Scientist: Let's start with the sequences. The target is a DUF1801 domain-containing protein from Desulfotomaculum sp., and the binder is a nanobody. I number both sequentially along the chains as shown.

Target: MYTKLIIDTLETLNTFDQIVVQIDQISSELRGRYMIFKARVLLLDGTNLRIYRAWKDGLEVVYNYYWLDQNNQLIIGWDNSHEVKGISTSPHHKHMGKQNIRVASDEITLANILNVIRDKILKS
Starting nanobody: QVQLVESGGGLVQSGDSLRLSCTASGRTSLIDLMGWYRQAPGKRRELVADISRDGRTNYADSVKGRFTISRDNTKDTVYLQMNSLKPEDTAVYYCNAFVLSDDVDYWGKGTQVTVSS

Folding the sequences together gives this model.
């Protein structure tokens, strides 16, 4: 059932309570056989993480995790939404900096992405 | 990036059948879900039926057993067979295509279906 997938997402966020201040703009929608989840996560340093996850029959098929500064400018975006030519992890890739440079990404789970964000916030 | 063209609407009598079709063009390989919505005057647009690329279907309770959605992947076309039509089925019927990765809906211009008693 799709309820467990949403609960697991929220529970993952709650394990990062060192950096997660607030989770809001939460929505979910069942579109045919797709479950879609969206949320905004306010982080300790005033940045935010925008989450989009979609599952087909319990299997994740799309994710977008976009980490934004307090002016909503991109810091790092992780997604698998489009094939990216010349990247070995395609369709998995990440977007670096304001120039939106696309590079390979092995960080493909929410927990891995949150580890990256936590390390950067706490090392600042 | 996706255009949708509906056809098959018209005026029929209660108990009659109609078949709607919708053909997609453009970046059709990105479409995850196609379907039909309808809107009667003064009412909100409501889902009638949808079909995923692999053929799995979903129906509103009000049309189950009377309407059948189907898909021809070779033509990027979906069909709505509407049997045992009732006056309450009177509405503008809109084709929809949903692209999951972009979280975007595309809509046709709609086709009128009118069912007289």
């Amino acid at each position: 059932m799709y309820t467990k997938l949403i609960i697991d997402t929220l529970e993952t966020l709650n394990t990062f309570d060192q950096i997660v201040v607030q989770i809001d703009q939460i929505s979910s929608e069942l579109r045919g056989r797709y479950m879609i989840f969206k949320a905004r996560v306010l982080l300790l340093d005033g940045t935010n993480l925008r989450i989009y996850r979609a599952w087909k029959d319990g299997l994740e098929v799309v994710y977008n995790y976009y980490w934004l500064d307090q002016n909503n400018q991109l810091i790092i975006g992780w997604d698998n939404s489009h094939e990216v030519k010349g990247i070995s992890t395609s369709p998995h890739h990440k977007h670096m900096g304001k120039q939106n440079i696309r590079v390979a990404s092995d960080e493909i789970t929410l927990a891995n992405i949150l580890n990256v964000i936590r390390d950067k916030i706490l090392k600042s | 990036q996706v255009q949708l063209v509906e056809s098959g609407g018209g005026l029929v009598q209660s108990g009659d059948s109609l078949r709607l079709s919708c053909t997609a063009s453009g970046r059709t390989s990105l479409i995850d879900l196609m379907g039909w919505y309808r809107q009667a005057p003064g009412k909100r647009r409501e889902l009638v039926a949808d079909i995923s690329r692999d053929g799995r279907t979903n129906y509103a309770d009000s049309v189950k057993g009377r309407f059948t959605i189907s898909r021809d992947n070779t033509k990027d076309t979906v069909y709505l067979q509407m049997n045992s039509l009732k006056p309450e089925d009177t509405a503008v019927y809109y084709c929809n295509a949903f692209v999951l990765s972009d979280d975007v809906d595309y809509w046709g211009k709609g086709t009128q279906v009118t069912v007289s008693s």

How does the starting design sit?

Colleague: Mostly on a strand-rich face of the target, with CDR3 doing much of the work. The binder's Leu100 lies against target Tyr34, Ile36, Ala54 and Val62, and its backbone hydrogen-bonds to Tyr52. Phe98 rests on Arg31 and Ile36. Around that greasy centre are charges: binder Asp103 pairs with target Lys38, Asp105 with Arg31, and Asp54 in CDR2 with Arg33. One awkward spot is binder Arg56, which pairs with target Asp57 but sits near Arg33, another positive charge. Bear in mind that both the structures and the effects we discuss are a prediction model's estimates of the interface; no experiment has confirmed them.

Scientist: The first round goes to the centre, with p.Leu100Trp. That swaps a mid-sized greasy side chain for a large aromatic one, where Leu100 touches Tyr34, Ile36, Ala54 and Val62. What happens?

Colleague: The modelled interaction gets much weaker, so the starting design remains the working design. The model no longer settles on a reliable placement, which leaves no new contacts to read. Tryptophan's extra bulk may be the problem, but that is an inference.

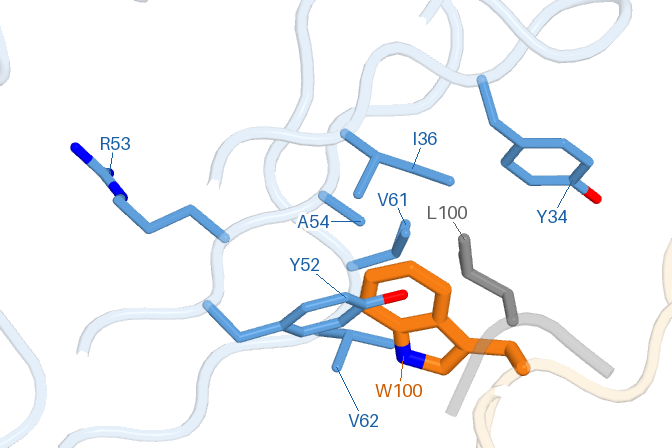
p.Leu100Trp, with the old side chain in gray, the new one in orange and target residues including Tyr34, Ile36, Ala54 and Val62 in blue. The close-ups each come from a single predicted structure, whose polar contacts are dashed; the discussion ignores those that don't recur across predictions.

Scientist: The next round combines p.Ser52Trp/Arg56Gln/Leu100Val/Ser101Val. Ser52 touches target Arg33, Arg56 has the mixed charges you described, Leu100 fills the centre, and Ser101 lies against Ser81. Does the set help?

Colleague: No, the modelled interaction is much weaker again, and nothing is carried forward. The binding arrangement is too uncertain to interpret. With four substitutions made together, we can't say which one does the harm.

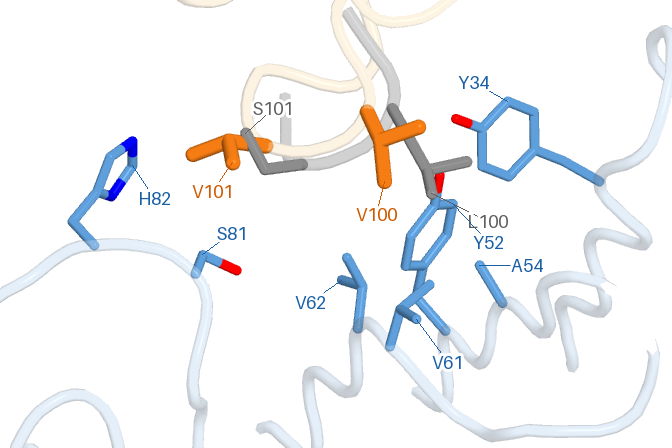
p.Leu100Val and p.Ser101Val from the combined variant, near target Tyr34, Tyr52, Ala54, Val62 and Ser81.

Scientist: Back to a single substitution, p.Leu100Met. Methionine is also greasy but longer and more flexible. Can it replace leucine against Tyr34, Ile36, Ala54 and Val62?

Colleague: Not according to the model: the interaction becomes much weaker, and the working design stays put. Once more there is no dependable placement, so the contacts can't explain the loss.

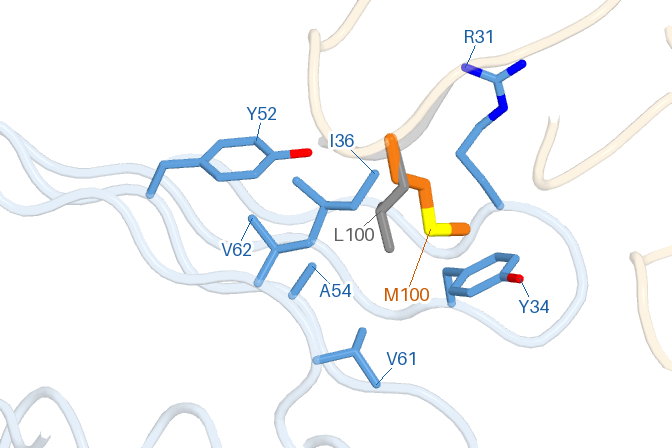
p.Leu100Met, shown with target Tyr34, Ile36, Tyr52, Ala54 and Val62.

Scientist: Now CDR2, with p.Ser52Asp. The serine is small and uncharged and touches only target Arg33. What does an acid do there?

Colleague: It makes the modelled interaction stronger, and p.Ser52Asp joins the working design. Asp52 forms a salt bridge with target Lys56. The likely reason is simple: a negative charge now meets a positive one.

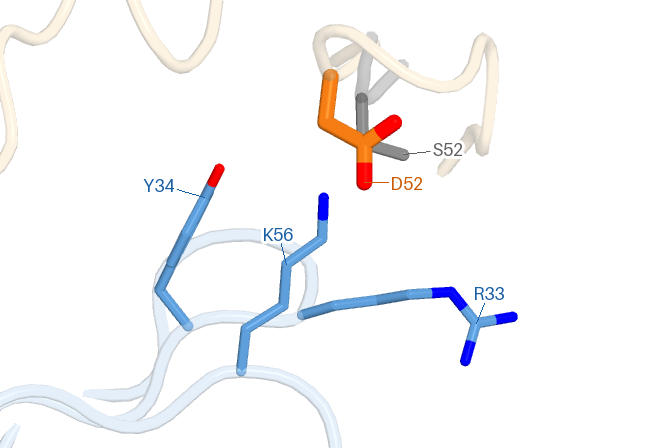
p.Ser52Asp, shown with target Arg33, Tyr34 and Lys56.

Scientist: With Asp52 in place, the next round tests p.Leu100Val. Valine is greasy but smaller than the leucine, which still touches Tyr34, Ile36, Ala54 and Val62. Is that a loss?

Colleague: It's a gain: the modelled interaction gets stronger, and Val100 is carried forward. Yet the side chain now rests only on Tyr34, while the backbone hydrogen bond to Tyr52 remains. Perhaps the smaller side chain suits the space better, though the contact list alone wouldn't predict this.

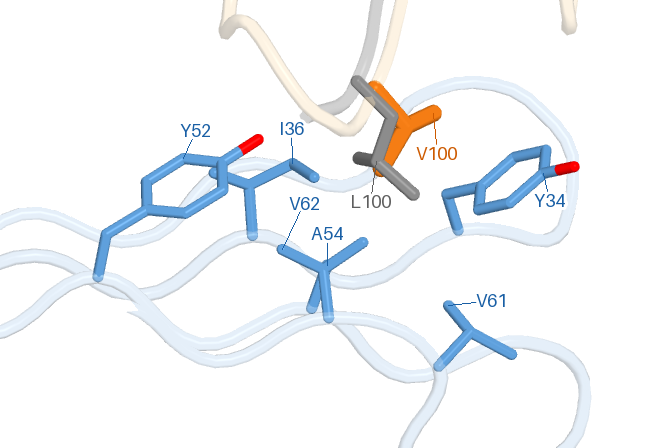
p.Leu100Val, shown with target Tyr34, Ile36, Tyr52, Ala54 and Val62.

Scientist: Next is p.Asp102Glu, which keeps the charge but lengthens the side chain. Asp102 hydrogen-bonds to target His82. Does the extra length matter?

Colleague: Hardly: the modelled interaction is about the same, so Asp102 stays. Glu102 has only a passing contact with His82. The original hydrogen bond probably contributes little.

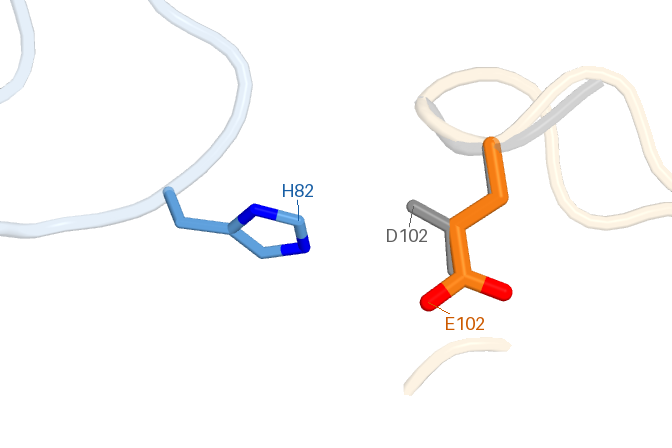
p.Asp102Glu, shown with target His82.

Scientist: Then a combined round: p.Asp32Ser/Arg56Asn/Phe98Trp/Asp102Leu. Asp32 touches Tyr34; Arg56 lies against Arg33 and pairs with Asp57; Phe98 covers Arg31 and Ile36; Asp102 reaches His82. How does the set fare?

Colleague: The modelled interaction gets stronger, and all four enter the working design. Ser32 still touches Tyr34. Asn56 hydrogen-bonds to Arg33, Trp98 covers Tyr34 as well as Arg31 and Ile36, and Leu102 has no lasting target contact. Leu33 also loses its contact with Gly32. Removing the like charge beside Arg33 may help, but this round can't divide the credit.

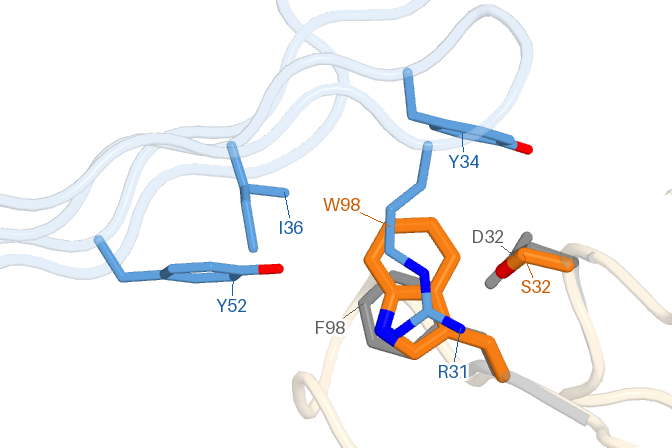
p.Phe98Trp and p.Asp32Ser from the combined variant, near target Arg31, Tyr34, Ile36 and Tyr52.

Scientist: Position 100 again, with p.Val100Ile. In the working design Val100 touches Tyr34 and Val62, and its backbone bonds to Tyr52. Isoleucine adds one carbon. Does it fill the centre better?

Colleague: The modelled interaction gets weaker, so Val100 remains. Ile100 does gain contacts with Ile36 and Ala54 and keeps the backbone bond. More contact isn't a better fit here; the added size may cost more than it brings.

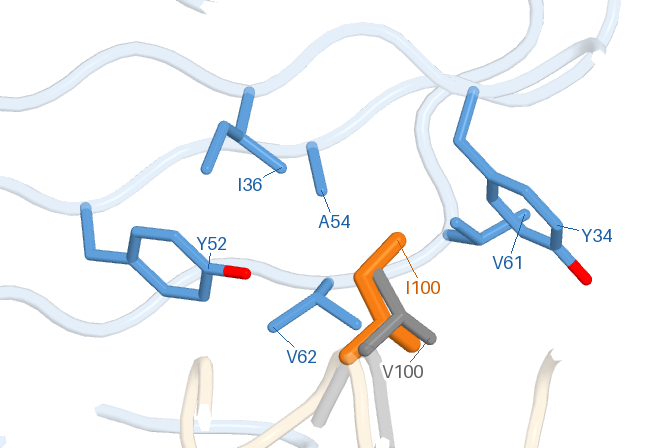
p.Val100Ile, shown with target Tyr34, Ile36, Tyr52, Ala54 and Val62.

Scientist: What about p.Val100Leu, which restores the original residue now that its surroundings have changed? The valine contacts are as you just gave them.

Colleague: This too weakens the modelled interaction, and valine is kept. Leu100 adds a contact with Ala54 and holds on to Tyr34, Val62 and the Tyr52 backbone bond. Size again looks like the likeliest reason.

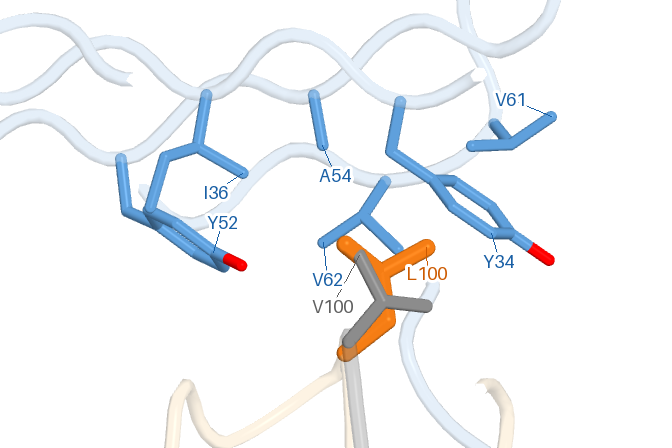
p.Val100Leu, shown with target Tyr34, Ile36, Tyr52, Ala54 and Val62.

Scientist: The next round is p.Asp103His. Asp103 pairs with target Lys38 and lies against Tyr52. Could histidine serve there?

Colleague: Less well, since the modelled interaction weakens and Asp103 stays. His103 still rests on Tyr52 and hydrogen-bonds to Asn64, but the salt bridge to Lys38 is gone. Losing that charge pairing is the probable cause.

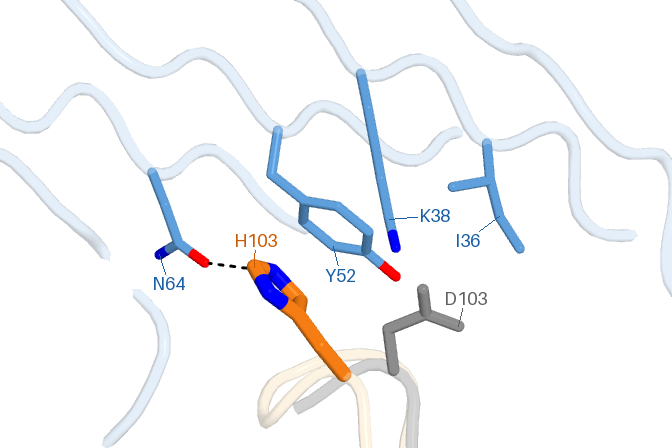
p.Asp103His, shown with target Ile36, Lys38, Tyr52 and Asn64.

Scientist: Now p.Asn96Ser, also in CDR3. Asn96 hydrogen-bonds to target Arg31, and serine is shorter. Is that bond important?

Colleague: Apparently not very: the modelled interaction barely changes, and the working design keeps Asn96. Ser96 makes no lasting contact with the target. Arg31 still has other partners, including Asp105, which may explain the tolerance.

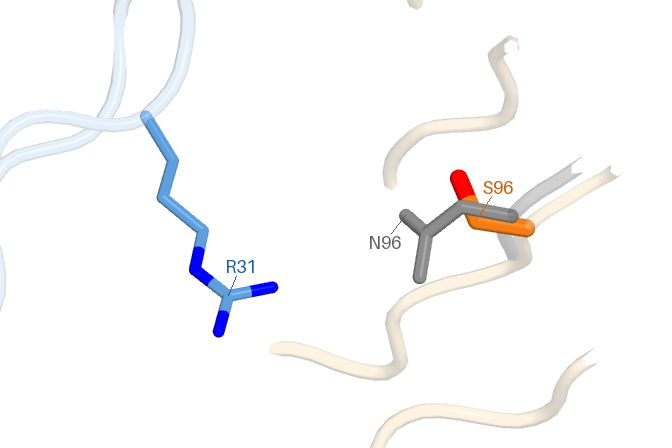
p.Asn96Ser, shown with target Arg31.

Scientist: Another combination: p.Asp50Leu/Asn56Glu/Ser101Asn/Asp103Arg. Asp50 grazes Gly32, Asn56 hydrogen-bonds to Arg33, Ser101 lightly meets Tyr52, Val62 and Ser81, and Asp103 pairs with Lys38. What is the result?

Colleague: The modelled interaction is much weaker, so none of them is kept. Leu50 only grazes Arg31 and Gly32, and Glu56 touches Arg33 without the hydrogen bond. Asn101 does bond to the backbone of Ser81, and Arg103 bonds to Asn64, but the Lys38 salt bridge is lost. Leu33 gains Tyr34, while Asn96 loses its bond to Arg31. Arg103 puts a positive charge near Lys38, a plausible part of the damage, though the four effects can't be separated.

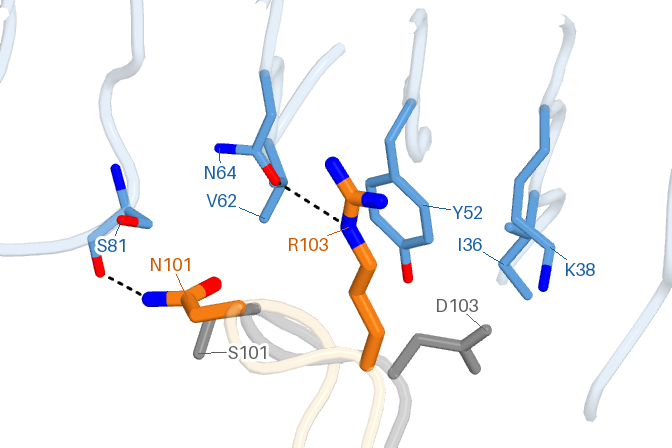
p.Asp103Arg and p.Ser101Asn from the combined variant, near target Lys38, Tyr52, Val62, Asn64 and Ser81.

Scientist: The following round is p.Ser32Asp/Asp52Ser/Val100Leu/Ser101Ala. The first three restore starting residues. Ser32 touches Tyr34, Asp52 pairs with Lys56, Val100 meets Tyr34 and Val62, and Ser101 has its light contacts. How does that go?

Colleague: Again much weaker in the model, and the working design is unchanged. Asp32 makes only slight contact with Tyr34, Ser52 has no lasting target contact, Leu100 adds Ala54, and Ala101 stays lightly placed. Loss of the Lys56 salt bridge is a likely contributor, but the set doesn't isolate it.

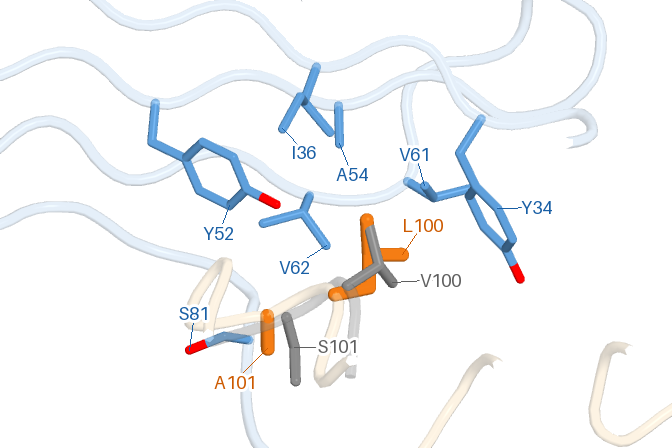
p.Val100Leu and p.Ser101Ala from the combined variant, near target Tyr34, Tyr52, Ala54, Val62 and Ser81.

Scientist: Then p.Asp52Gln alone. Glutamine is polar but uncharged, where Asp52 pairs with Lys56. Is polarity enough?

Colleague: It isn't: the modelled interaction gets much weaker, and Asp52 stays. Gln52 hydrogen-bonds to the backbone of Arg33 and rests on that residue, but the whole binder shifts and Asn56 loses its bond to Arg33. The missing negative charge is the likely reason.

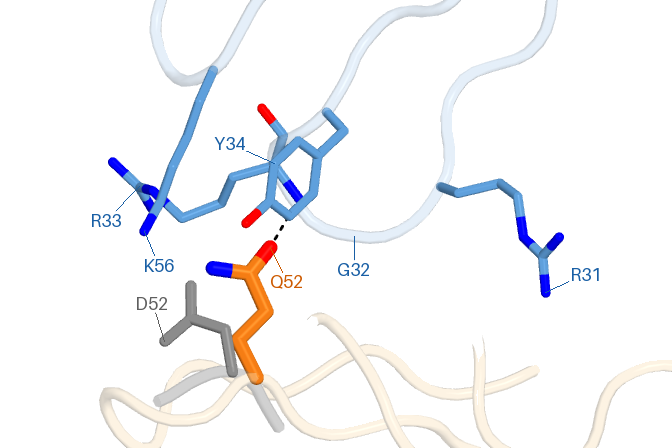
p.Asp52Gln, shown with target Arg31, Gly32, Arg33, Tyr34 and Lys56.

Scientist: And p.Trp98Ile? The tryptophan covers Arg31, Tyr34 and Ile36; isoleucine is greasy but smaller and not aromatic.

Colleague: The modelled interaction weakens, so Trp98 is retained. Ile98 touches only Arg31. Leu33 regains Gly32, while Asp103 no longer lies against Lys38. The smaller side chain probably gives up too much coverage.

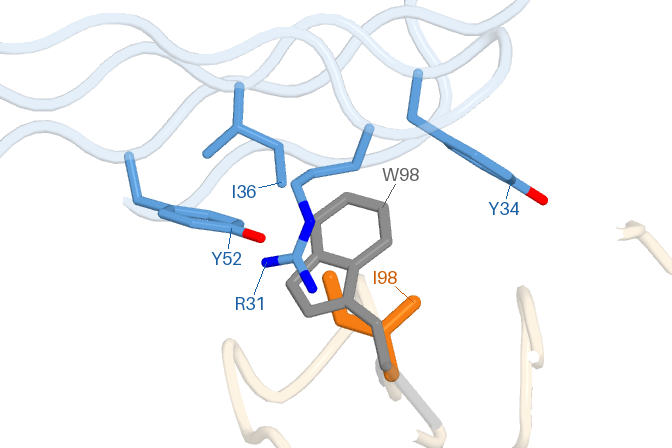
p.Trp98Ile, shown with target Arg31, Tyr34, Ile36 and Tyr52.

Scientist: So which design comes out on top, and what does this target want from a binder?

Colleague: The best is the working design from the p.Asp32Ser/Arg56Asn/Phe98Trp/Asp102Leu round, which also carries Asp52 and Val100. Its modelled interaction is much stronger than the starting design's.

Best design: QVQLVESGGGLVQSGDSLRLSCTASGRTSLISLMGWYRQAPGKRRELVADIDRDGNTNYADSVKGRFTISRDNTKDTVYLQMNSLKPEDTAVYYCNAWVVSLDVDYWGKGTQVTVSS

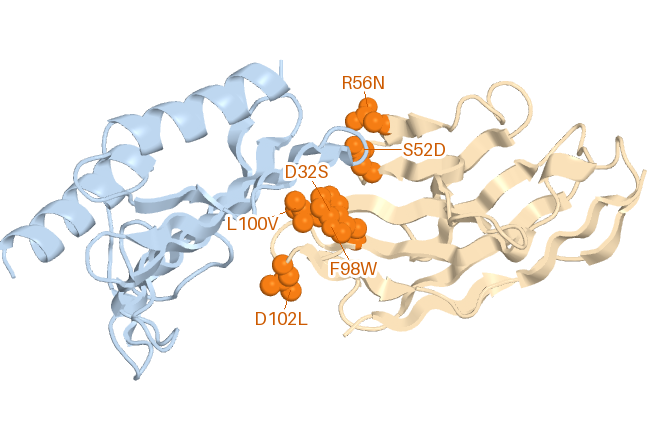
The whole final complex, with the target in pale blue, the binder in pale orange and the side chains that differ from the start as orange spheres.

Colleague: The target offers a greasy patch ringed by positive charges, and the predictions favor matching both. At binder position 100, they favor a compact valine over isoleucine, leucine, methionine or tryptophan, even when a larger residue touches more. At position 98, a broad aromatic suits Arg31, Tyr34 and Ile36: tryptophan beats isoleucine, but its edge over phenylalanine was seen only in a combination.

Acids belong opposite the lysines. Asp52 pairs with Lys56 and Asp103 with Lys38, and the uncharged or basic replacements tried there all fare worse, some of them in combinations. Asp54 and Asp105 also make salt bridges, to Lys56 and Arg31, but neither was varied. Beside Arg33, Asn56 looks suitable, though it was never tested alone.

Positions 96 and 102 appear forgiving, and position 101 remains unresolved. What the predictions advise against is extra bulk at position 100, losing the acids that face lysines, and judging a substitution by its number of contacts.